Scientist: The target is an antibiotic biosynthesis monooxygenase from Gammaproteobacteria.

Target sequence: MSAPDTPLVFYVKLQVKPERVQDWLDALHTLVDRMADEPAFVSCDLHRDAQDPTLFTLYERWNEASVEDFLAHQSTDYRAAYDALLPELLQRPREPQVLELLQSWR

Starting binder: SKEAEILEKIPPLLKYLYLQMSPENLEKVLKKFYKIFFEEGDPEKALKFLQKVAVRNFLMGGQYKFKDD

Predicted starting complex, target first:
């Protein structure tokens, strides 16, 4: 099955408990190291909010045709392990958005 | 075939739900899945049901509470 015309894009906001930021960063690095080996993985950019040191965002791009396909293909044990840590690391559940690329400028 | 494609997509979605939902919530989802897939005999409708539940749970950050109505 051929790659989609444009990648599937997620924007994920995570509010981390102040005392757990390094723990979350360590868990995230473990997750992304595994995700980077997946054939469908394109990129993952991690940002920290410039004013709130506990607020982070992930900008993820995947060669998957839909959210449904992403969930079917990428529901791995290592992702489940990461997801299981989040309630103790985050102040509240993460907030994902699915984005559609409309235009790019360079 | 179309039926084979549908049947191949179901187990990975069940794995997602098994890993991401509480046992109580998952039990309700599986009961409805069973009704559609086995009692109604409609694998395509059953797949679409699982996809809908999985996407909703993902978009809610893992907090979706399934109610059958």
């Amino acid at each position: 099955m051929s790659a989609p015309d444009t990648p599937l894009v997620f924007y994920v906001k995570l509010q981390v408990k102040p005392e757990r930021v390094q723990d979350w960063l360590d868990a995230l690095h473990t997750l992304v190291d595994r995700m980077a080996d997946e054939p469908a993985f394109v990129s993952c950019d991690l940002h920290r909010d410039a004013q709130d040191p506990t607020l982070f965002t992930l900008y993820e791009r995947w060669n998957e045709a839909s959210v449904e396909d992403f969930l079917a293909h990428q529901s791995t044990d290592y992702r489940a392990a990461y997801d299981a840590l989040l309630p103790e690391l985050l102040q509240r559940p993460r907030e994902p958005q699915v984005l559609e690329l409309l235009q790019s400028w360079r | 075939s179309k039926e084979a494609e549908i049947l191949e997509k179901i187990p990975p979605l069940l794995k997602y739900l098994y890993l991401q939902m509480s046992p109580e919530n998952l039990e309700k989802v599986l009961k409805k899945f069973y009704k559609i897939f086995f009692e109604e005999g409609d694998p395509e409708k059953a797949l679409k049901f699982l996809q809908k539940v999985a996407v909703r749970n993902f978009l809610m950050g893992g907090q979706y509470k399934f109610k059958d109505d």

Colleague: All structures and outcomes here are computed, not measured, so real binding may differ.

Scientist: What happens with methionine in place of Ala54, in the binder's third helix?

Colleague: The modelled interface deteriorates sharply. Alanine only grazes the target's Leu71, whereas methionine rests against it. But the binder's Tyr16 loses the target's Ser75, and its Phe58 loses the target's Val67, suggesting that the longer side chain crowds its neighbours.

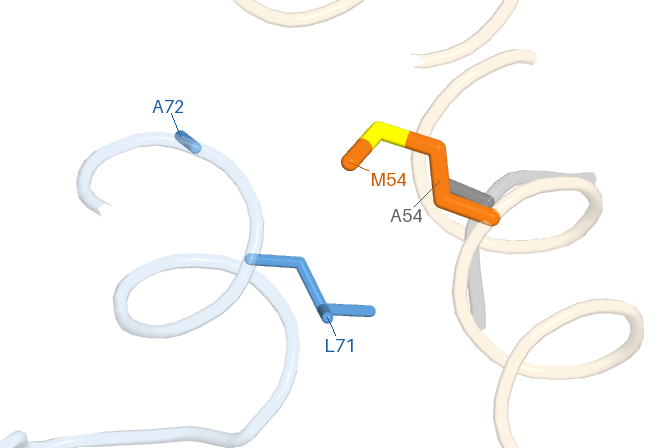
Methionine in place of Ala54 beside the target's Leu71 and Ala72, with the old side chain gray, the new one orange and the target blue. Each close-up shows one of several predicted models, with close polar atoms joined by dashes; the description keeps to bonds found in a majority of the models.

Scientist: What about arginine in place of Lys15, tryptophan in place of Leu19 and leucine in place of Ala54?

Colleague: That binder is far less likely to bind, by the model, and has no reliable placement. In the parent sequence, our best design so far, Lys15 forms a salt bridge with the target's Asp77 and Leu19 lies against its Ala80. All three replacements add bulk, but their effects can't be separated.

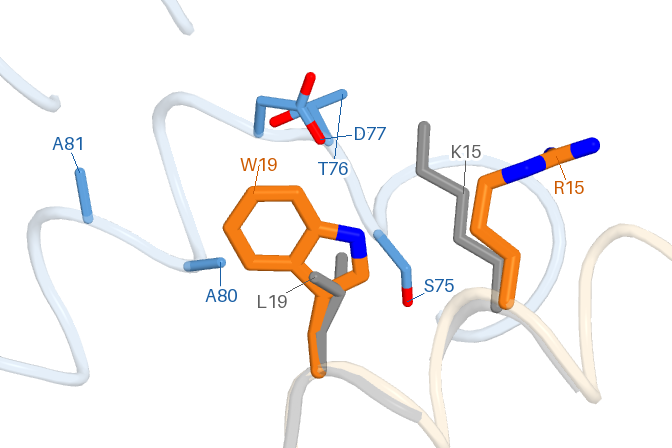
Tryptophan in place of Leu19 and arginine in place of Lys15, overlaid on the earlier pose near the target's Asp77 and Ala80.

Scientist: And glycine in place of Pro12, in the binder's first helix?

Colleague: This is predicted to boost binding, and it joins the parent sequence. Proline sits against the target's Ala72, while glycine just brushes Leu71, Ala72 and Ser75 there. The binder's Lys9 now reaches that alanine too. Removing proline's rigid ring may let the helix settle more comfortably.

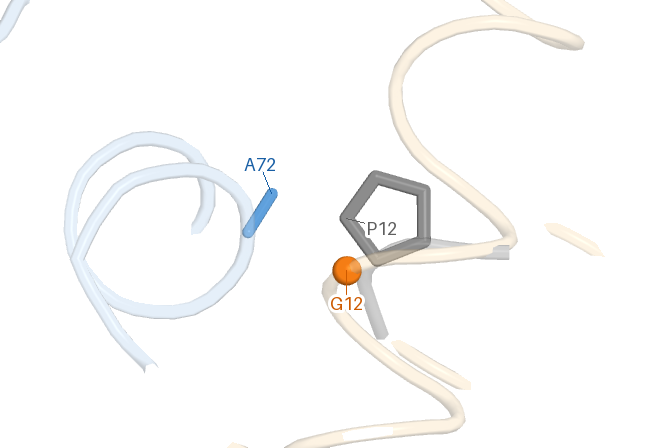
Glycine in place of Pro12, with the target's Ala72.

Scientist: Next, phenylalanine in place of Leu13, histidine in place of Leu19 and isoleucine in place of Gly61?

Colleague: Expect a much weaker binder. Phenylalanine keeps leucine's contacts with the target's Leu71 and Ala72 and adds Glu68, and histidine still meets its Ala80. Isoleucine, in the binder's loop, presses on the target's Pro93, Arg94 and Pro96, which glycine only skims, while the binder's Gln63 loses that Pro93. These contacts don't identify a culprit.

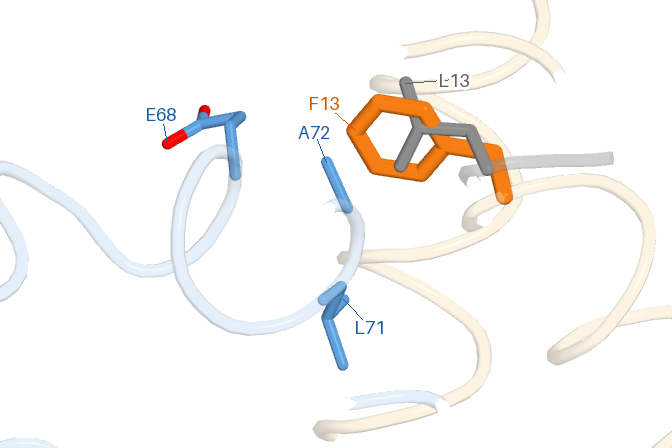
Phenylalanine in place of Leu13, with the target's Glu68, Leu71 and Ala72.

Scientist: How about alanine in place of Gly12, phenylalanine in place of Leu13 and tryptophan in place of Phe58?

Colleague: Together they are predicted to diminish binding. Phe58, in the third helix, occupies a hydrophobic patch of the target made of Phe10, Val67, Leu71 and Pro96, and tryptophan extends to Phe70 and Val98. The new alanine and phenylalanine both touch the target's Ala72, and the binder's Tyr16 gains a backbone hydrogen bond to the target's Ser75. However, the binder's Lys9 and Lys15 lose the target's Ala72 and Asp77, respectively. The added bulk may shift the first helix.

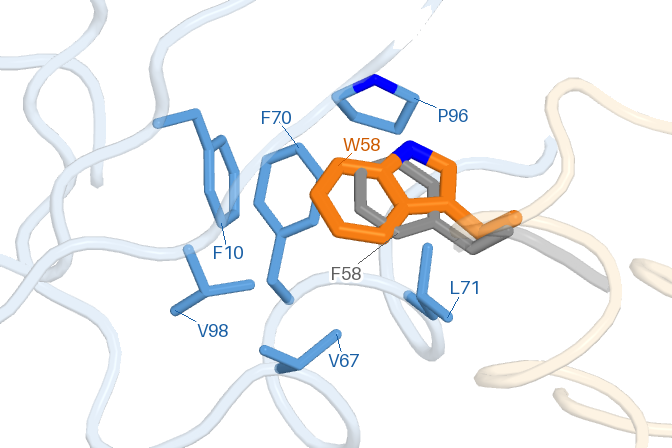
Tryptophan in place of Phe58, among the target's Phe10, Val67, Phe70, Leu71, Pro96 and Val98.

Scientist: What does asparagine in place of Leu13 do alone?

Colleague: It is predicted to be severely damaging, leaving no dependable pose. Leucine covers the target's Leu71 and Ala72. Asparagine's amide may lack hydrogen-bond partners on that nonpolar surface, and it is also poor at supporting a helix.

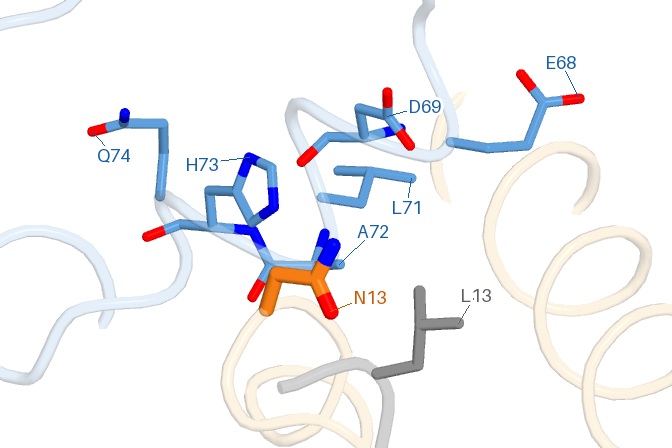
Asparagine in place of Leu13, superposed on the earlier pose near the target's Leu71 and Ala72.

Scientist: Suppose we have isoleucine in place of both Tyr16 and Leu19, and arginine in place of Phe58?

Colleague: The modelled interface deteriorates badly, and the binder docks differently. Ile16 hardly reaches the target's Leu71, where tyrosine rests, and Ile19 loses its Ala80. Arginine retains the target's Leu71 but leaves the rest of the hydrophobic patch for Gln74 and a salt bridge with Asp83. A charged group plausibly suits that patch poorly, though it isn't the only edit.

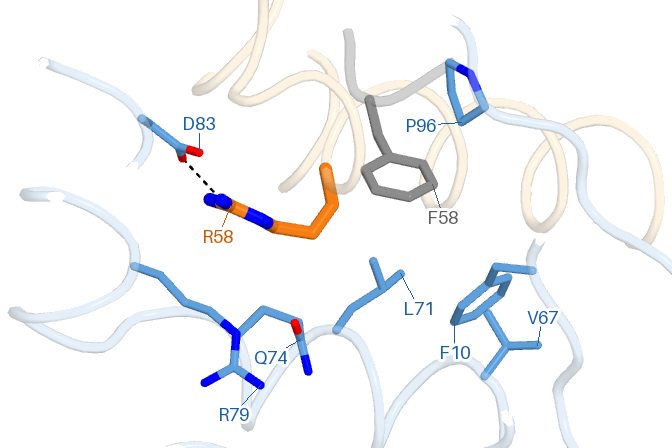
Arginine in place of Phe58, with target residues including Phe10, Leu71, Gln74 and Asp83.

Scientist: And lysine in place of Gln20, isoleucine in place of Val55 and isoleucine in place of Leu59?

Colleague: By the model, this one is much less likely to bind, and its pose changes. Glutamine's hydrogen bond to the target's Asp83 disappears, and lysine finds no stable partner despite its complementary charge. Ile55 keeps the target's Val67 but trades Glu68 for Phe10 and Val98. Position 59, previously peripheral, now meets the target's Phe10, Val12 and Pro96, with a backbone hydrogen bond to Arg94. Those gains apparently don't compensate.

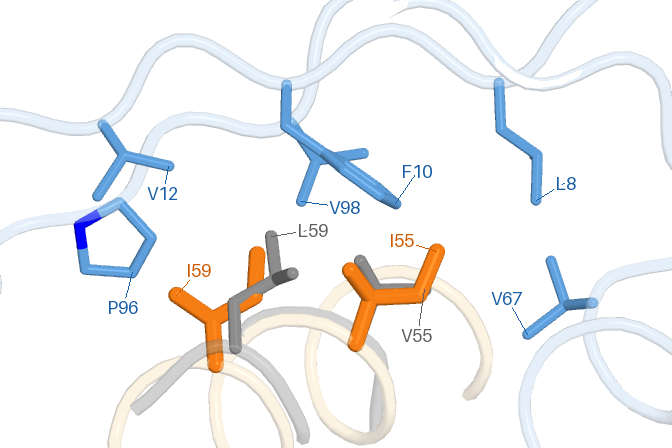
Isoleucine in place of Val55 and Leu59, with the old binder laid onto the new pose near the target's Phe10, Val12, Val67 and Pro96.

Scientist: What of glutamine in place of Leu13, isoleucine in place of Gln20 and aspartate in place of Phe58?

Colleague: Predicted binding falls steeply, and no convincing arrangement emerges. Each edit could contribute: glutamine brings an amide to the target's Leu71 and Ala72, isoleucine's side chain cannot hydrogen-bond to its Asp83, and aspartate offers a charge to its hydrophobic patch.

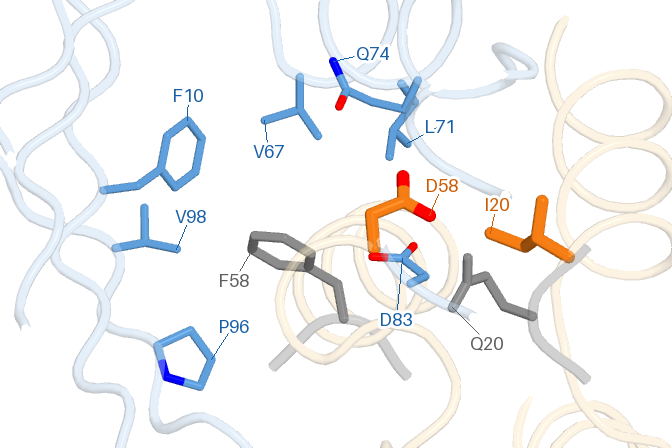
Aspartate in place of Phe58 and isoleucine in place of Gln20, with target residues including Phe10, Leu71 and Asp83.

Scientist: Now threonine in place of Leu13, with lysine in place of Arg56?

Colleague: The pair is predicted to be advantageous, and both edits are carried forward. Threonine gives up leucine's contact with the target's Leu71 and only brushes its Ala72. Neither residue at binder position 56 touches the target consistently. The contacts don't explain the gain, but position 13 evidently needn't be large and hydrophobic. Threonine's compact, methyl-bearing side chain may fit where an amide doesn't.

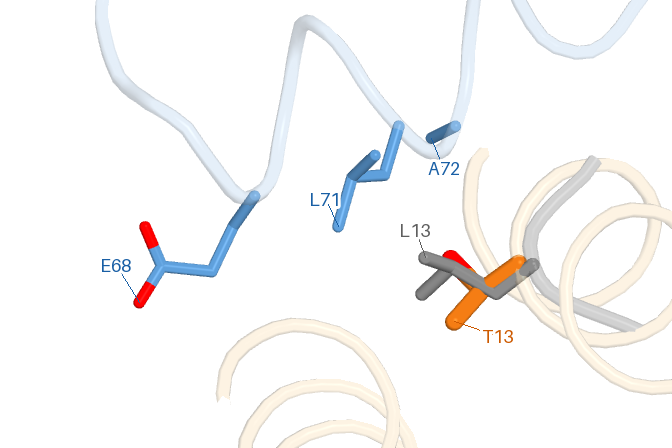
Threonine in place of Leu13, with the target's Glu68, Leu71 and Ala72.

Scientist: What follows from arginine in place of Gln51, serine in place of Val55 and valine in place of Phe58?

Colleague: A far weaker binder is expected, one the model cannot place with confidence. These third-helix positions normally cover the target's Glu68, Val67 and the rest of the hydrophobic patch. Serine and valine offer much less nonpolar surface than the residues they replace, a plausible cause, although arginine may contribute.

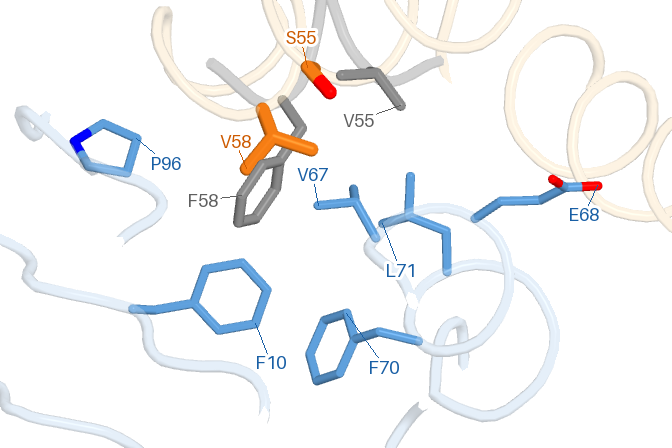
Valine in place of Phe58 and serine in place of Val55, with target residues including Phe10, Val67, Glu68 and Leu71.

Scientist: How does it fare with glutamine in place of Leu19, alanine in place of Gly61 and glutamate in place of Lys67?

Colleague: The modelled interface improves, and all three enter the parent sequence. Glutamine keeps leucine's contact with the target's Ala80 and adds a hydrogen bond to the backbone of its Ser75. Alanine nestles against the target's Arg94, which glycine only grazes. Binder position 67 makes no lasting contact either way, and the binder's Gln20 packs less against the target's Asp83. No single edit can take the credit.

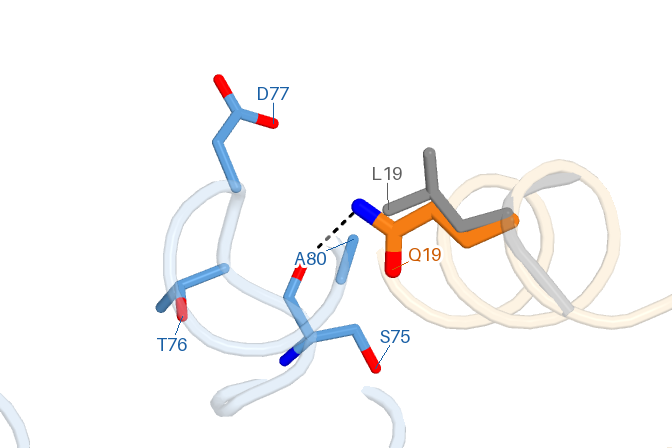
Glutamine in place of Leu19, with the target's Ser75, Thr76, Asp77 and Ala80.

Scientist: What about leucine in place of Lys9, in the first helix?

Colleague: It is predicted to be tolerated, with no real change, so lysine stays. In the parent sequence, lysine now forms a salt bridge with the target's Asp69, while leucine leans on its His73 instead. Either the contacts are comparable or this position matters little.

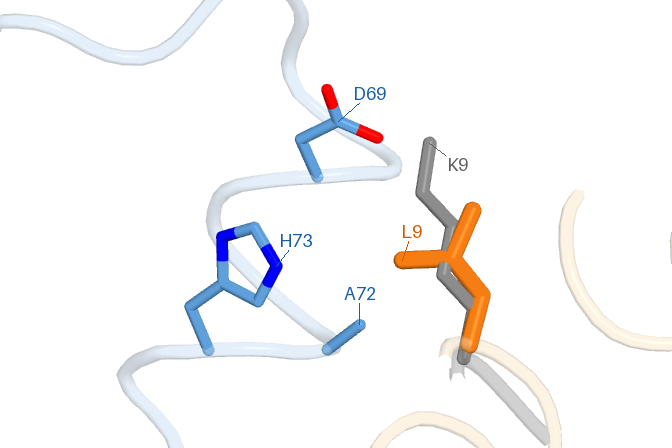
Leucine in place of Lys9, with the target's Asp69, Ala72 and His73.

Scientist: And arginine in place of Lys9?

Colleague: It is about equally likely to bind, by the model, and isn't adopted. Arginine preserves the bridge to the target's Asp69 and also touches its Ala72, while the binder's Gln20 packs against the target's Asp83 again. The extra contacts bring no evident benefit.

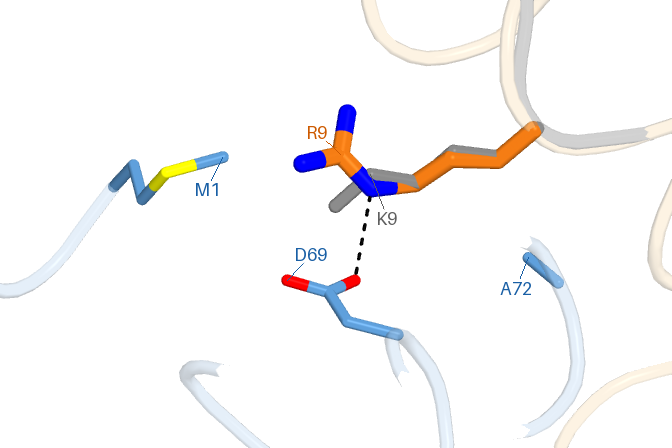
Arginine in place of Lys9, with the target's Met1, Asp69 and Ala72.

Scientist: Then arginine in place of both Lys9 and Lys15, plus methionine in place of Gln51?

Colleague: This step is predicted to diminish binding greatly. Both arginines keep their salt bridges, and Arg15 adds contact with the target's Thr76 and a hydrogen bond to its Ser75 backbone. Methionine lies against the target's Glu68, as glutamine does. The contacts don't account for the drop. Since Arg9 alone is neutral, suspicion falls on the other two edits or the combination.

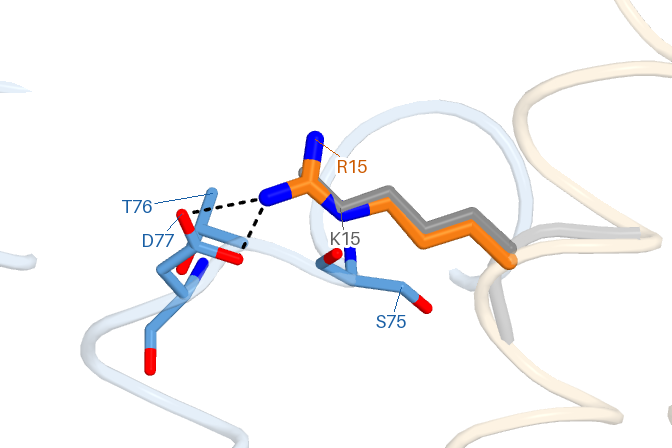
Arginine in place of Lys15, with the target's Ser75, Thr76 and Asp77.

Scientist: Consider serine in place of Gly12, tyrosine in place of Leu59 and glutamate in place of Gln63.

Colleague: The set is predicted to be highly damaging, and the binder adopts another pose. Serine grazes the target's Glu68 rather than glycine's neighbours, and glutamate nearly loses the target's Pro93. Unlike the peripheral leucine, tyrosine engages the target's Phe10, Val12, Arg94 and Pro96 and hydrogen-bonds to its Glu60. As with isoleucine there, closer contact accompanies a different, less favorable arrangement, though neither edit is isolated.

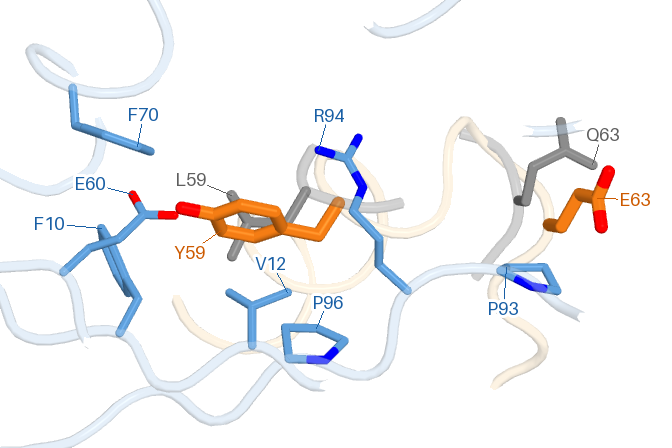
Tyrosine in place of Leu59 and glutamate in place of Gln63, with the old binder laid onto the new pose near the target's Phe10, Glu60, Pro93 and Arg94.

Scientist: What does asparagine in place of Gln19 do?

Colleague: Predicted binding is essentially unchanged, and glutamine remains. The shorter amide still touches the target's Ala80 but loses the hydrogen bond to its Ser75. That bond seems dispensable, or is offset as the binder's Lys9, Lys15 and Gln20 pack against the target's Ala72, Ser75 and Asp83, respectively.

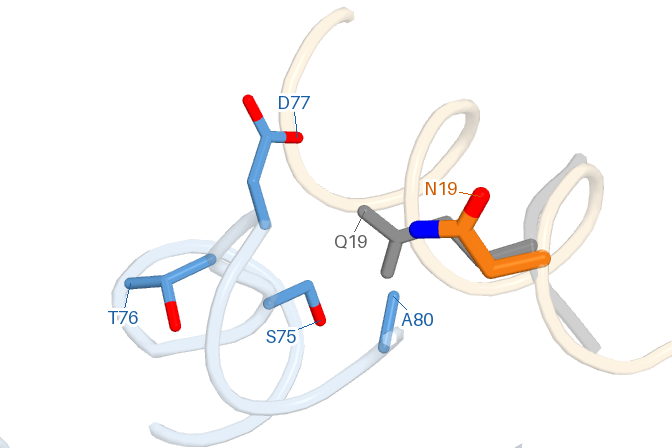
Asparagine in place of Gln19, with the target's Ser75, Thr76, Asp77 and Ala80.

Scientist: And arginine in place of Ala61?

Colleague: That is expected to make a weaker binder. Alanine touches just the target's Arg94, whereas arginine spreads across Pro93, Arg94, Glu95 and Pro96 without forming a salt bridge. Its bulk, or its charge beside the target's arginine, may cost more than the contact gains.

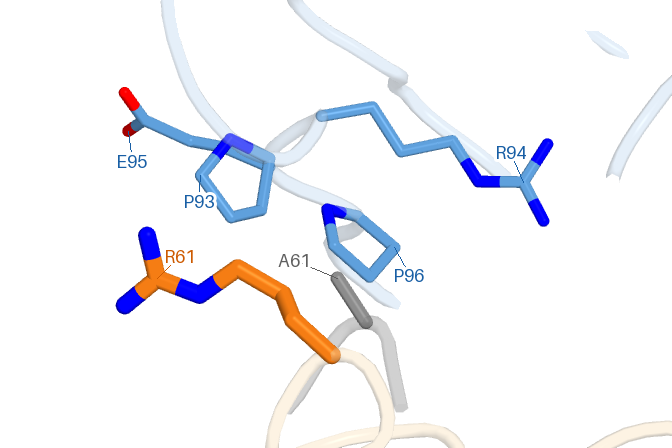
Arginine in place of Ala61, with the target's Pro93, Arg94, Glu95 and Pro96.

Scientist: Which design comes out best overall?

Colleague: The one carrying Gly12, Thr13, Gln19, Lys56, Ala61 and Glu67. It has a confidently modelled interface and is far more likely to bind than the starting design, by the model.

Final binder: SKEAEILEKIPGTLKYLYQQMSPENLEKVLKKFYKIFFEEGDPEKALKFLQKVAVKNFLMAGQYKFEDD

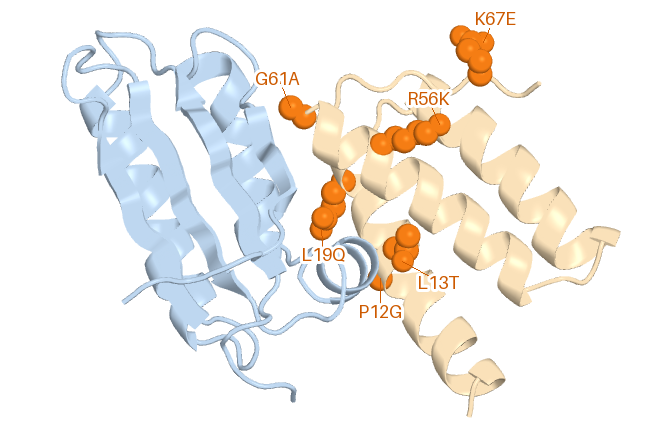
The final complex, with the target pale blue, the binder pale orange and side chains that differ from the start as orange spheres.

Scientist: So what does this target want from a binder?

Colleague: The predictions favor a nonpolar core, with the binder's Phe58, Val55 and Tyr16 covering the target's Phe10, Val67, Leu71 and Pro96. Around it, the binder's Lys15, Gln20, Gln51 and Gln63 meet the target's Asp77, Asp83, Glu68 and Pro93, respectively. Support for keeping these residues comes from combined edits, so their individual importance is uncertain.

Elsewhere on the binder, the predictions favor compact residues: glycine at 12, threonine at 13 and alanine at 54 and 61. Position 19 accepts either amide, and position 9 takes lysine, arginine or leucine. They disfavor methionine at 54, asparagine at 13 and arginine at 61, and, less certainly, shrinking or charging the core. Extra contacts from a larger side chain often come with no predicted gain on this surface.